Interviewer: The target is a DUF551 domain-containing protein from Enterobacteriaceae: MLAAAPHDTPALNSVQSVVTVSDAWIPVSERMPIPGVDVLVAKEFFGPGDWRRKVGHVRHEDSGWNIYGASWAPTHWMPLPAAPQEVKGE

The starting antibody Fv is: VH: QVKLVQSGAEVKKPGASVKVSCKASGYTFTKYLIAWVRQAPGQGLEWIGEIHPKYGVTNYAQKFQGRATMTADTSTSTVYMELSSLRSEDTAVYYCAREDSKDNPFAVWGQGTTVTVSS VL: DIQMTQSPSSLSASVGDRVTITCQASQDIIGRLNWYQQKPGKAPKLLIYYANKLQSGVPSRFSGSGSGTDYTFTISSLQPEDIATYYCQQGQGRSFTFGGGTKVEIK

A model of the two together, with the target as the first chain:
Amino acid sequence: MLAAAPHDTPALNSVQSVVTVSDAWIPVSERMPIPGVDVLVAKEFFGPGDWRRKVGHVRHEDSGWNIYGASWAPTHWMPLPAAPQEVKGE
Amino acid sequence: QVKLVQSGAEVKKPGASVKVSCKASGYTFTKYLIAWVRQAPGQGLEWIGEIHPKYGVTNYAQKFQGRATMTADTSTSTVYMELSSLRSEDTAVYYCAREDSKDNPFAVWGQGTTVTVSS
Amino acid sequence: DIQMTQSPSSLSASVGDRVTITCQASQDIIGRLNWYQQKPGKAPKLLIYYANKLQSGVPSRFSGSGSGTDYTFTISSLQPEDIATYYCQQGQGRSFTFGGGTKVEIK
């Protein structure tokens, strides 16, 4: 989807309409992602700030996580950004 | 008790499509992924892809991306796998299998559907 | 996709022999490795899951071991009814790929 159009003539305070990807990591305790959909996952390991991040998904509502290259269970997740788009010549 | 029953054999010409069904019974259909696996004559097992019946989320092996389409009908507890642009190499027995919700094994399999692609 | 290299492709052994089949994954699959038996004209039958767990109803002469990328399937004492093709399968990656299979025969 293209960037949202602004509502009025200046369109510009709508620079603010640049959709920012939410910076909110979602705790798994608050809600789980749709099964089968890849998401970013995170867990804090050995000390403050040691947040490890990977890509993974849940497979079933009642099953654990599949994290590519890891066996741990994440504490947080967020949606993946959209895939890169091929830019056609203008 | 837990059963997967597949549709009957199909004979198709190259370039056609085939749609195989897999009807589930004896368990809560929406709680388990269904995978499709094929086996060409004299060959090994080949994973095609999977579908989550509740959400319709699919995942296909790279080889089948763009040719395989899986759908689910929760009202009939049936999954479908459609393979398009058939070639002679697609001649195989096609199985559906239920993925266990823990550790991902396939403990329950359909009986198989033979698809023959010939001129 | 995670590639599974299974060996040997076939073997011939006597009743009572110990039979060993191996699978190697192209990357760490953290024990998510299953073993299936398939007899001609039949769907595969799950024997071992998560590397070393015996499926209900499967004889104890079947076992599995391994970790990381290297896994082993063993029949401790081959029986005539064990003539079949055996497949490993990884359940960790995006695609749940199978090994090429091992045909086991009695000589």

Designer: Every structure and binding effect discussed here is computed, not measured.

Interviewer: Numbering each chain sequentially, what does heavy-chain Y32T do?

Designer: The tyrosine only grazes target H60, and the substitution is predicted to be neutral. Threonine stays equally peripheral. Although hydrogen bonds to target H60 and E61 appear elsewhere, the starting sequence remains the working design.

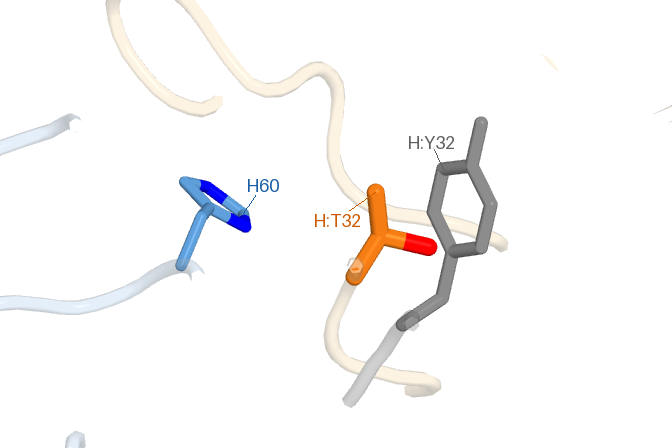
Heavy-chain Y32T beside target H60, with the old side chain gray, the new one orange and the target blue. Here and below, any dashes link polar atoms that lie close in one sampled model; only those that persist from model to model count as bonds in the text.

Interviewer: And light-chain I30F?

Designer: The isoleucine rests against target A70 and S71. Predicted binding is stronger, so this becomes the working design. Phenylalanine also reaches target G69, and the light-chain G91 backbone gains a hydrogen bond to target N66. A broad ring probably covers this loop of small residues better.

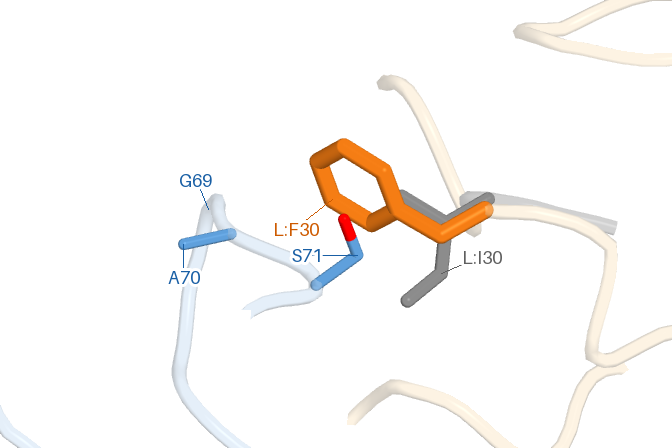
Light-chain I30F with target G69, A70 and S71.

Interviewer: What about heavy-chain L33W and S101R with light-chain Q55E?

Designer: The leucine contacts target R59 and H60, the serine meets H60, and the glutamine has no steady partner. The mutant is predicted to be beneficial, and all three substitutions carry forward. Tryptophan covers target P35, G36 and R59 and hydrogen-bonds to the R59 backbone. The new arginine's backbone bonds to target H60, while the glutamate makes no lasting contact. The heavy-chain changes are the likelier contributors, though neither is isolated here.

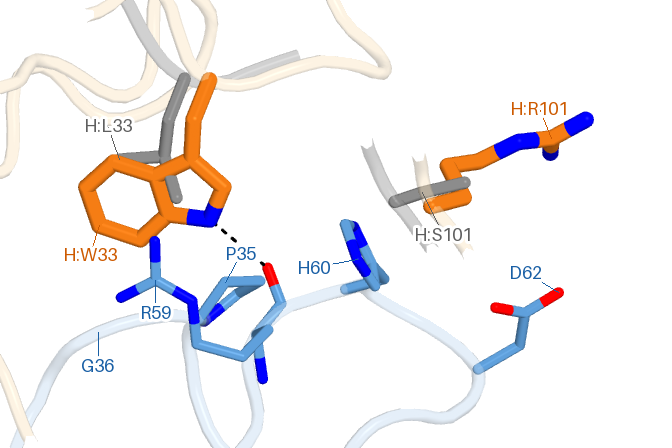
Heavy-chain L33W and S101R with target P35, G36, R59, H60 and D62.

Interviewer: How does heavy-chain Y55R fare with light-chain G93R and R94K?

Designer: The tyrosine lies against target I34, P35 and E61, and the glycine backbone bonds to target N66. Light-chain R94 forms a salt bridge with target D38 and engages Y68. Predicted binding is weaker. Heavy-chain R55 pairs with target E61 but loses P35, light-chain R93 trades target N66 for Y68, and the lysine keeps D38 but loses Y68. Charge pairing alone seems insufficient.

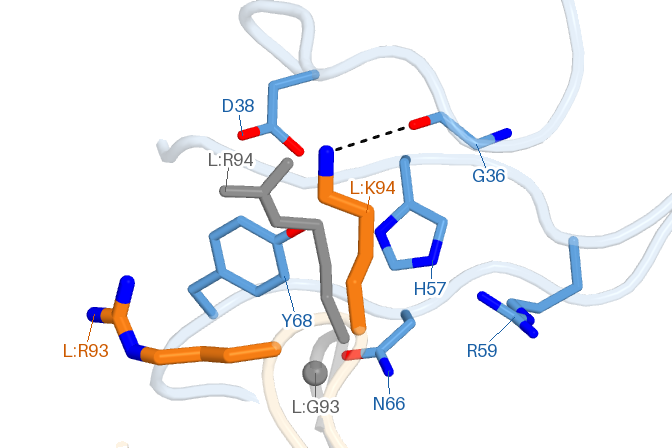
Light-chain R94K and G93R with target D38, H57, N66 and Y68.

Interviewer: And heavy-chain D100N?

Designer: The aspartate just brushes target H60. Predicted binding is about unchanged, so the working design stands. Asparagine is similarly marginal, suggesting this charge matters little.

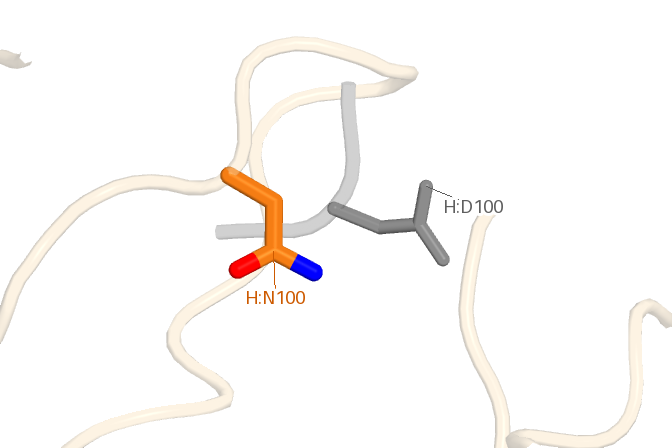
A close-up of heavy-chain D100N.

Interviewer: What of heavy-chain R101S with light-chain R32D and R94Y?

Designer: These arginines contact, respectively, target H60, the W65 backbone, and D38 with Y68. The combination is predicted to be deleterious. The bonds to target H60 and W65 disappear, and tyrosine offers D38 only a neutral hydrogen bond. The missing salt bridge may contribute.

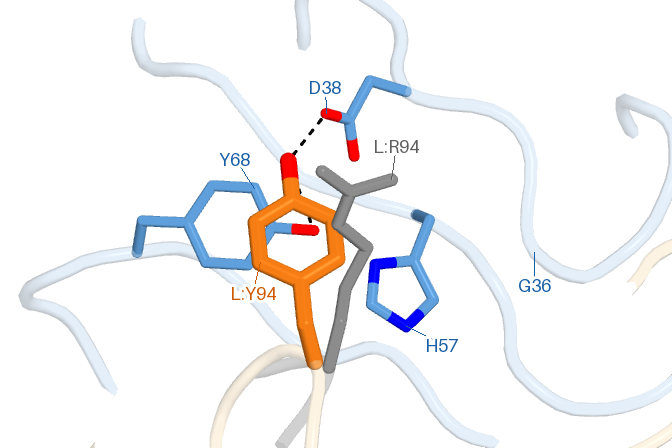
Light-chain R94Y with target G36, D38, H57 and Y68.

Interviewer: And heavy-chain Y55V and V57W with light-chain F96L?

Designer: The tyrosine covers target I34, P35 and E61, the valine G36, and the phenylalanine R59. Predicted binding is far weaker. No reliable bound arrangement emerges, so contacts cannot explain the loss.

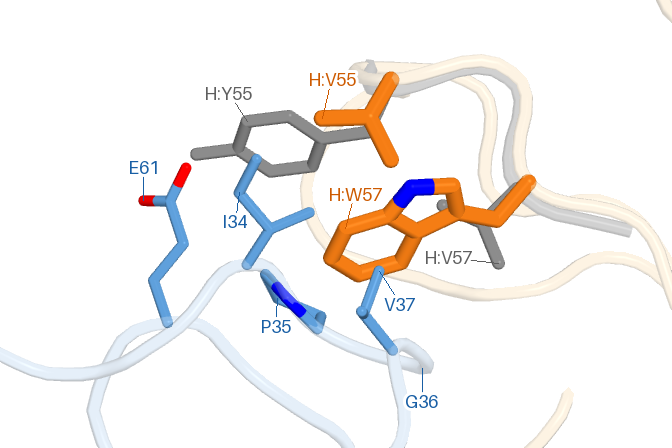
Heavy-chain V57W and Y55V laid onto the earlier pose, with target I34 through V37 and E61.

Interviewer: What happens with light-chain R32Y, G91N and R94L?

Designer: The original residues bond, in order, to target W65, N66, and D38 with Y68. This mutant is predicted to be deleterious. Tyrosine and asparagine make only glancing contact, and leucine sits against target D38 without balancing its charge. Nearby contacts with target I67 and S71 also go, so the cost may be shared.

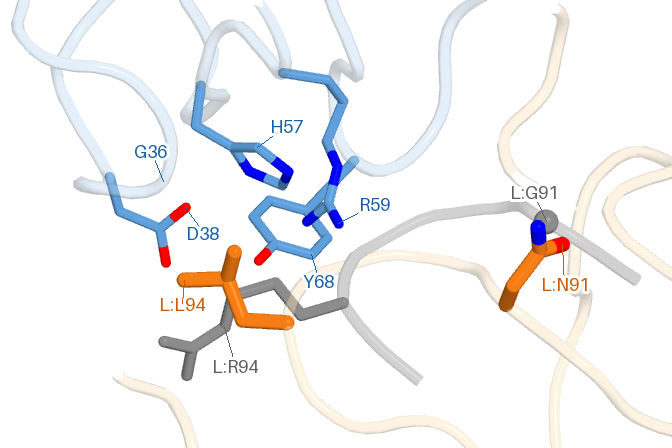
Light-chain R94L and G91N with target G36, D38, H57 and Y68.

Interviewer: And light-chain R32A alone?

Designer: The arginine hydrogen-bonds to the target W65 backbone. Its replacement is predicted to be neutral and is not kept. Alanine has no steady contact, so that bond looks dispensable.

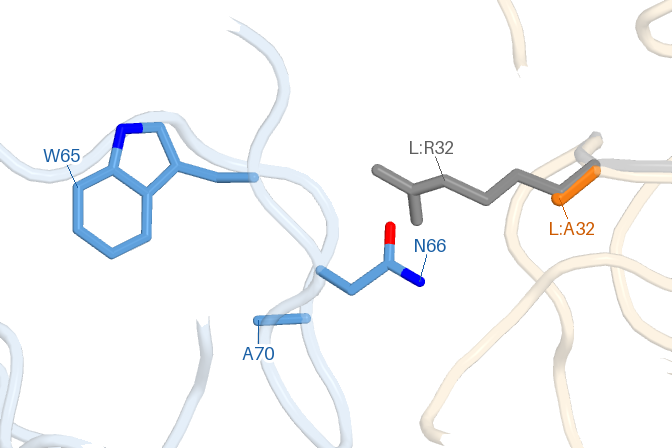
Light-chain R32A with target W65, N66 and A70.

Interviewer: How about light-chain Q92M?

Designer: The glutamine bonds to target N66 and the I67 backbone. Predicted binding stays about level, and glutamine remains. Methionine merely skims the area, so those bonds may do little more than replace bonds to water.

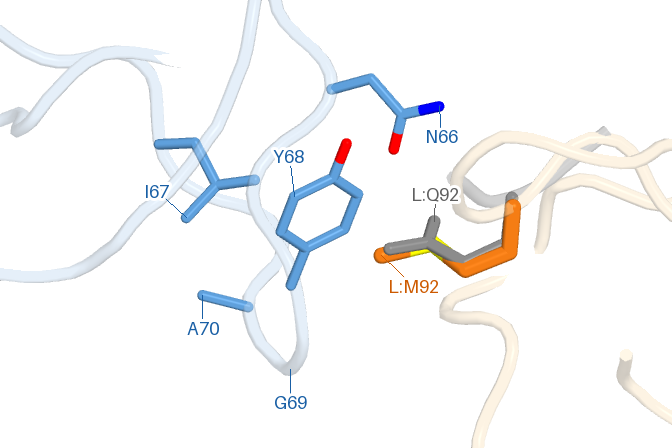
Light-chain Q92M with target N66 through A70.

Interviewer: And light-chain R32G?

Designer: Again the arginine's partner is target W65. The substitution is predicted to be neutral, leaving the working design unchanged. Glycine makes no lasting contact, supporting the idea that this side chain contributes little.

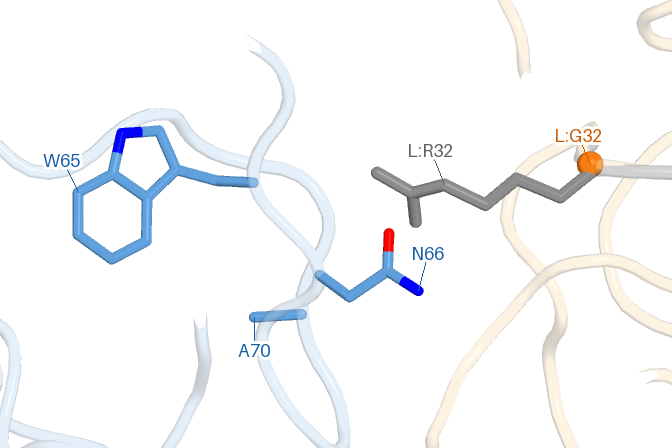
Light-chain R32G with target W65, N66 and A70.

Interviewer: What about heavy-chain W33Q and E50R with light-chain R32L?

Designer: The tryptophan covers target P35, G36 and R59, the glutamate pairs with R59, and the light-chain arginine bonds to W65. The mutant is predicted to be strongly deleterious. Of the new residues, only glutamine holds a contact, with the target R59 backbone. Heavy-chain E99 also loses its salt bridge to that residue. Placing a positive charge near target R59 plausibly disrupts its acidic surroundings.

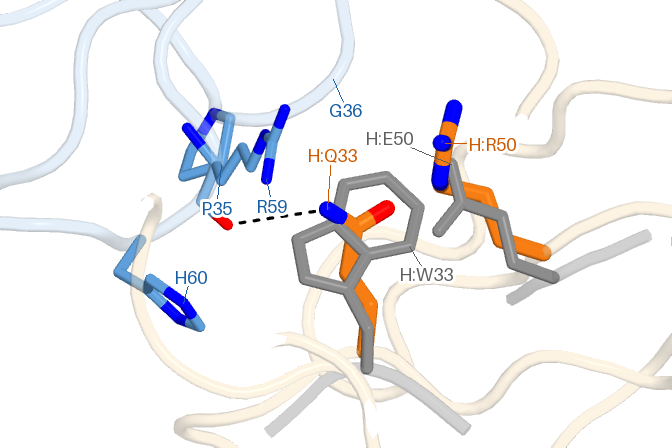
Heavy-chain W33Q and E50R with target P35, G36, R59 and H60.

Interviewer: And heavy-chain W33Q by itself?

Designer: This removes the ring lying over target P35, G36 and R59. Predicted binding is weaker, though less severely than with the triple mutant. Glutamine preserves the backbone hydrogen bond but not the packing, so the ring's surface probably supplies the advantage.

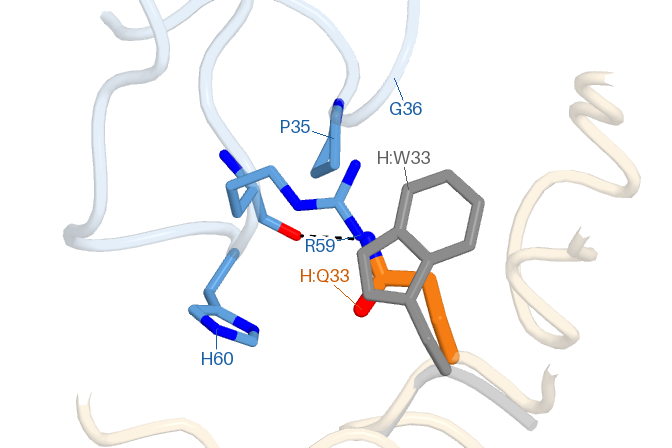
Heavy-chain W33Q with target P35, G36, R59 and H60.

Interviewer: How do heavy-chain W33Y and R101S do with light-chain R94A?

Designer: Besides that tryptophan patch, the old residues contact target H60, D38 and Y68. Predicted binding is much weaker. Tyrosine meets target R59 and bonds to the G36 backbone but misses P35, serine loses the H60 bond, and alanine has no steady partner. Losses on both chains probably add up.

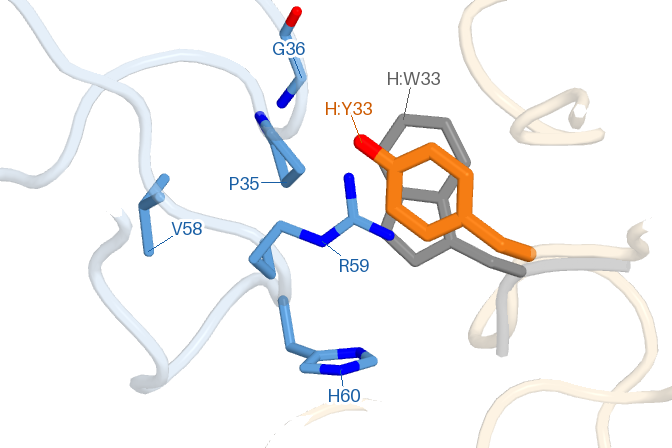
Heavy-chain W33Y with target P35, G36 and R59.

Interviewer: And heavy-chain D100N and F106Y with light-chain S95P?

Designer: The aspartate grazes target H60, and the others have no stable contact. The combination is predicted to be beneficial and becomes the working design. The new residues remain peripheral, but hydrogen bonds shift nearby, with light-chain Q92 gaining target A70 and light-chain R94 gaining target H57. Since D100N alone is predicted to be neutral, proline or tyrosine may help by shaping the loops.

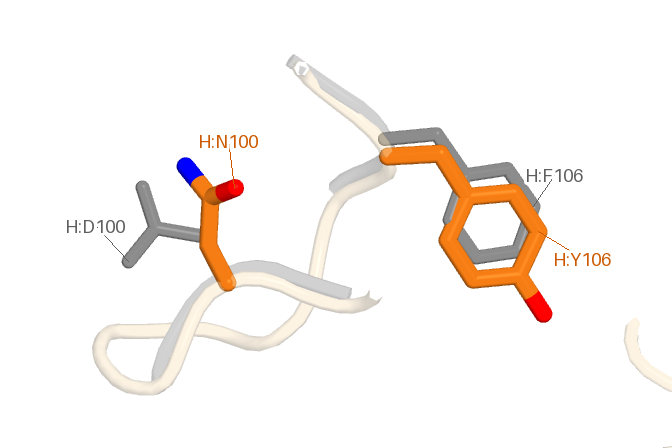
A close-up of heavy-chain D100N and F106Y.

Interviewer: What of heavy-chain Y55F with light-chain F30L and R94H?

Designer: The tyrosine hydrogen-bonds to target E61, the phenylalanine spans G69 to S71, and the arginine now bonds to target G36, D38, H57 and Y68. The mutant is predicted to be highly deleterious. Heavy-chain F55 keeps its packing without the hydrogen bond, leucine misses target S71, and histidine only brushes target H57 and R59. Losing the arginine's network is plausibly the largest cost.

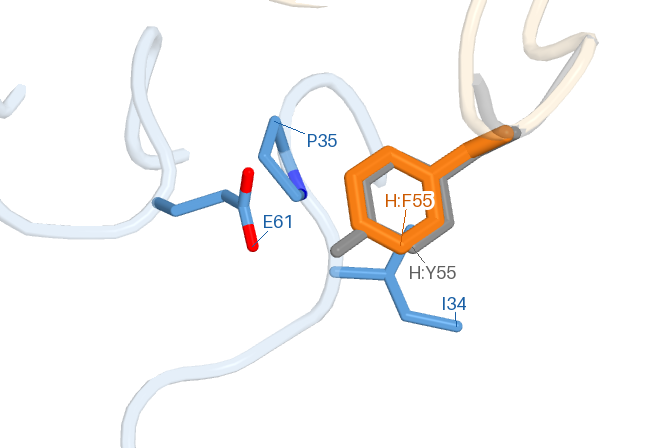
Heavy-chain Y55F with target I34, P35 and E61.

Interviewer: And heavy-chain R101K?

Designer: The arginine contacts target H60 and now pairs with D62. Predicted binding is much the same, and arginine stays. Lysine scarcely reaches target H60 and lacks the salt bridge, which therefore seems optional.

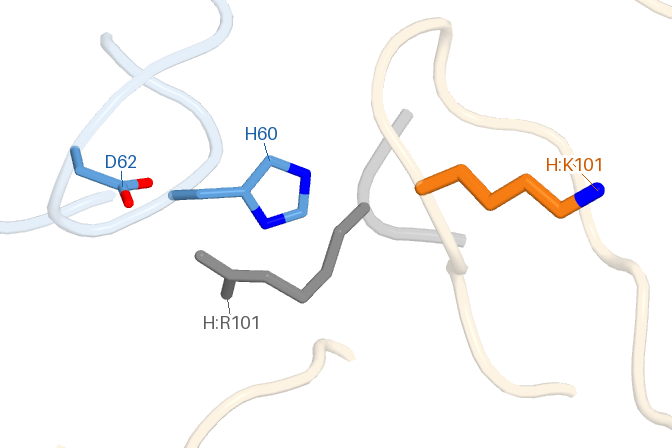
Heavy-chain R101K with target H60 and D62.

Interviewer: What about heavy-chain E99Q with light-chain F30W and R94Q?

Designer: The glutamate pairs with target R59, the phenylalanine covers G69 to S71, and the arginine holds the network around target D38. Predicted binding is far weaker. Tryptophan covers the same loop, but heavy-chain Q99 only hydrogen-bonds to target R59, and light-chain Q94 makes faint contacts. The lost charge pairs are the likely cause.

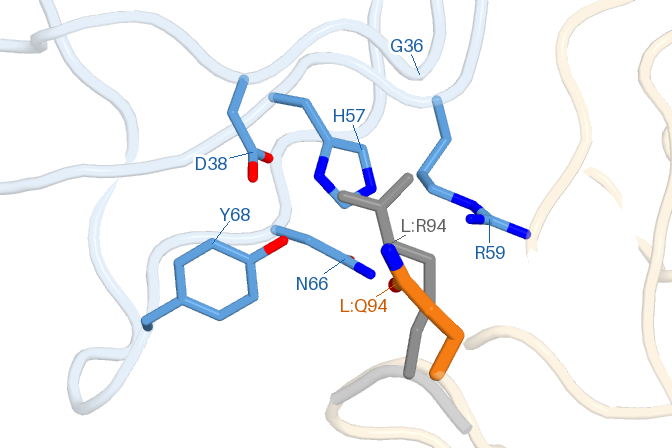
Light-chain R94Q with target D38, H57, R59 and Y68.

Interviewer: Which design comes out best overall?

Designer: It carries heavy-chain L33W, D100N, S101R and F106Y with light-chain I30F, Q55E and S95P. Its interface is confidently modelled, and predicted binding is far stronger than at the start. Its sequence is: VH: QVKLVQSGAEVKKPGASVKVSCKASGYTFTKYWIAWVRQAPGQGLEWIGEIHPKYGVTNYAQKFQGRATMTADTSTSTVYMELSSLRSEDTAVYYCARENRKDNPYAVWGQGTTVTVSS VL: DIQMTQSPSSLSASVGDRVTITCQASQDIFGRLNWYQQKPGKAPKLLIYYANKLESGVPSRFSGSGSGTDYTFTISSLQPEDIATYYCQQGQGRPFTFGGGTKVEIK

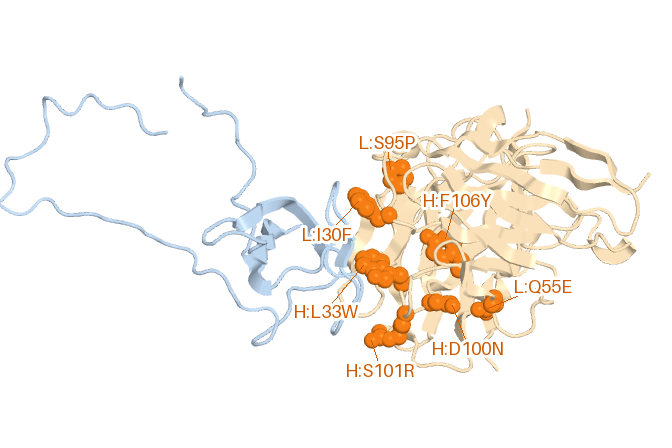
The final complex, with the target pale blue, the binder pale orange and changed side chains as orange spheres.

Interviewer: What does this target want from a binder?

Designer: The predictions favor broad aromatic side chains on its loops: tryptophan at heavy-chain 33 over target P35, G36 and R59, and phenylalanine at light-chain 30 over target G69 to S71. Single substitutions support both.

They also favor glutamates at heavy-chain 50 and 99 around target R59, arginine at light-chain 94 facing target D38, and tyrosine at heavy-chain 55 beside target E61, though that evidence comes from combined substitutions. Light-chain 32 and 92 and heavy-chain 32 and 100 look tolerant, and heavy-chain 101 accepts lysine. The predictions argue against stripping away the aromatic packing, neutralizing or reversing those acids, or replacing light-chain R94, even with lysine.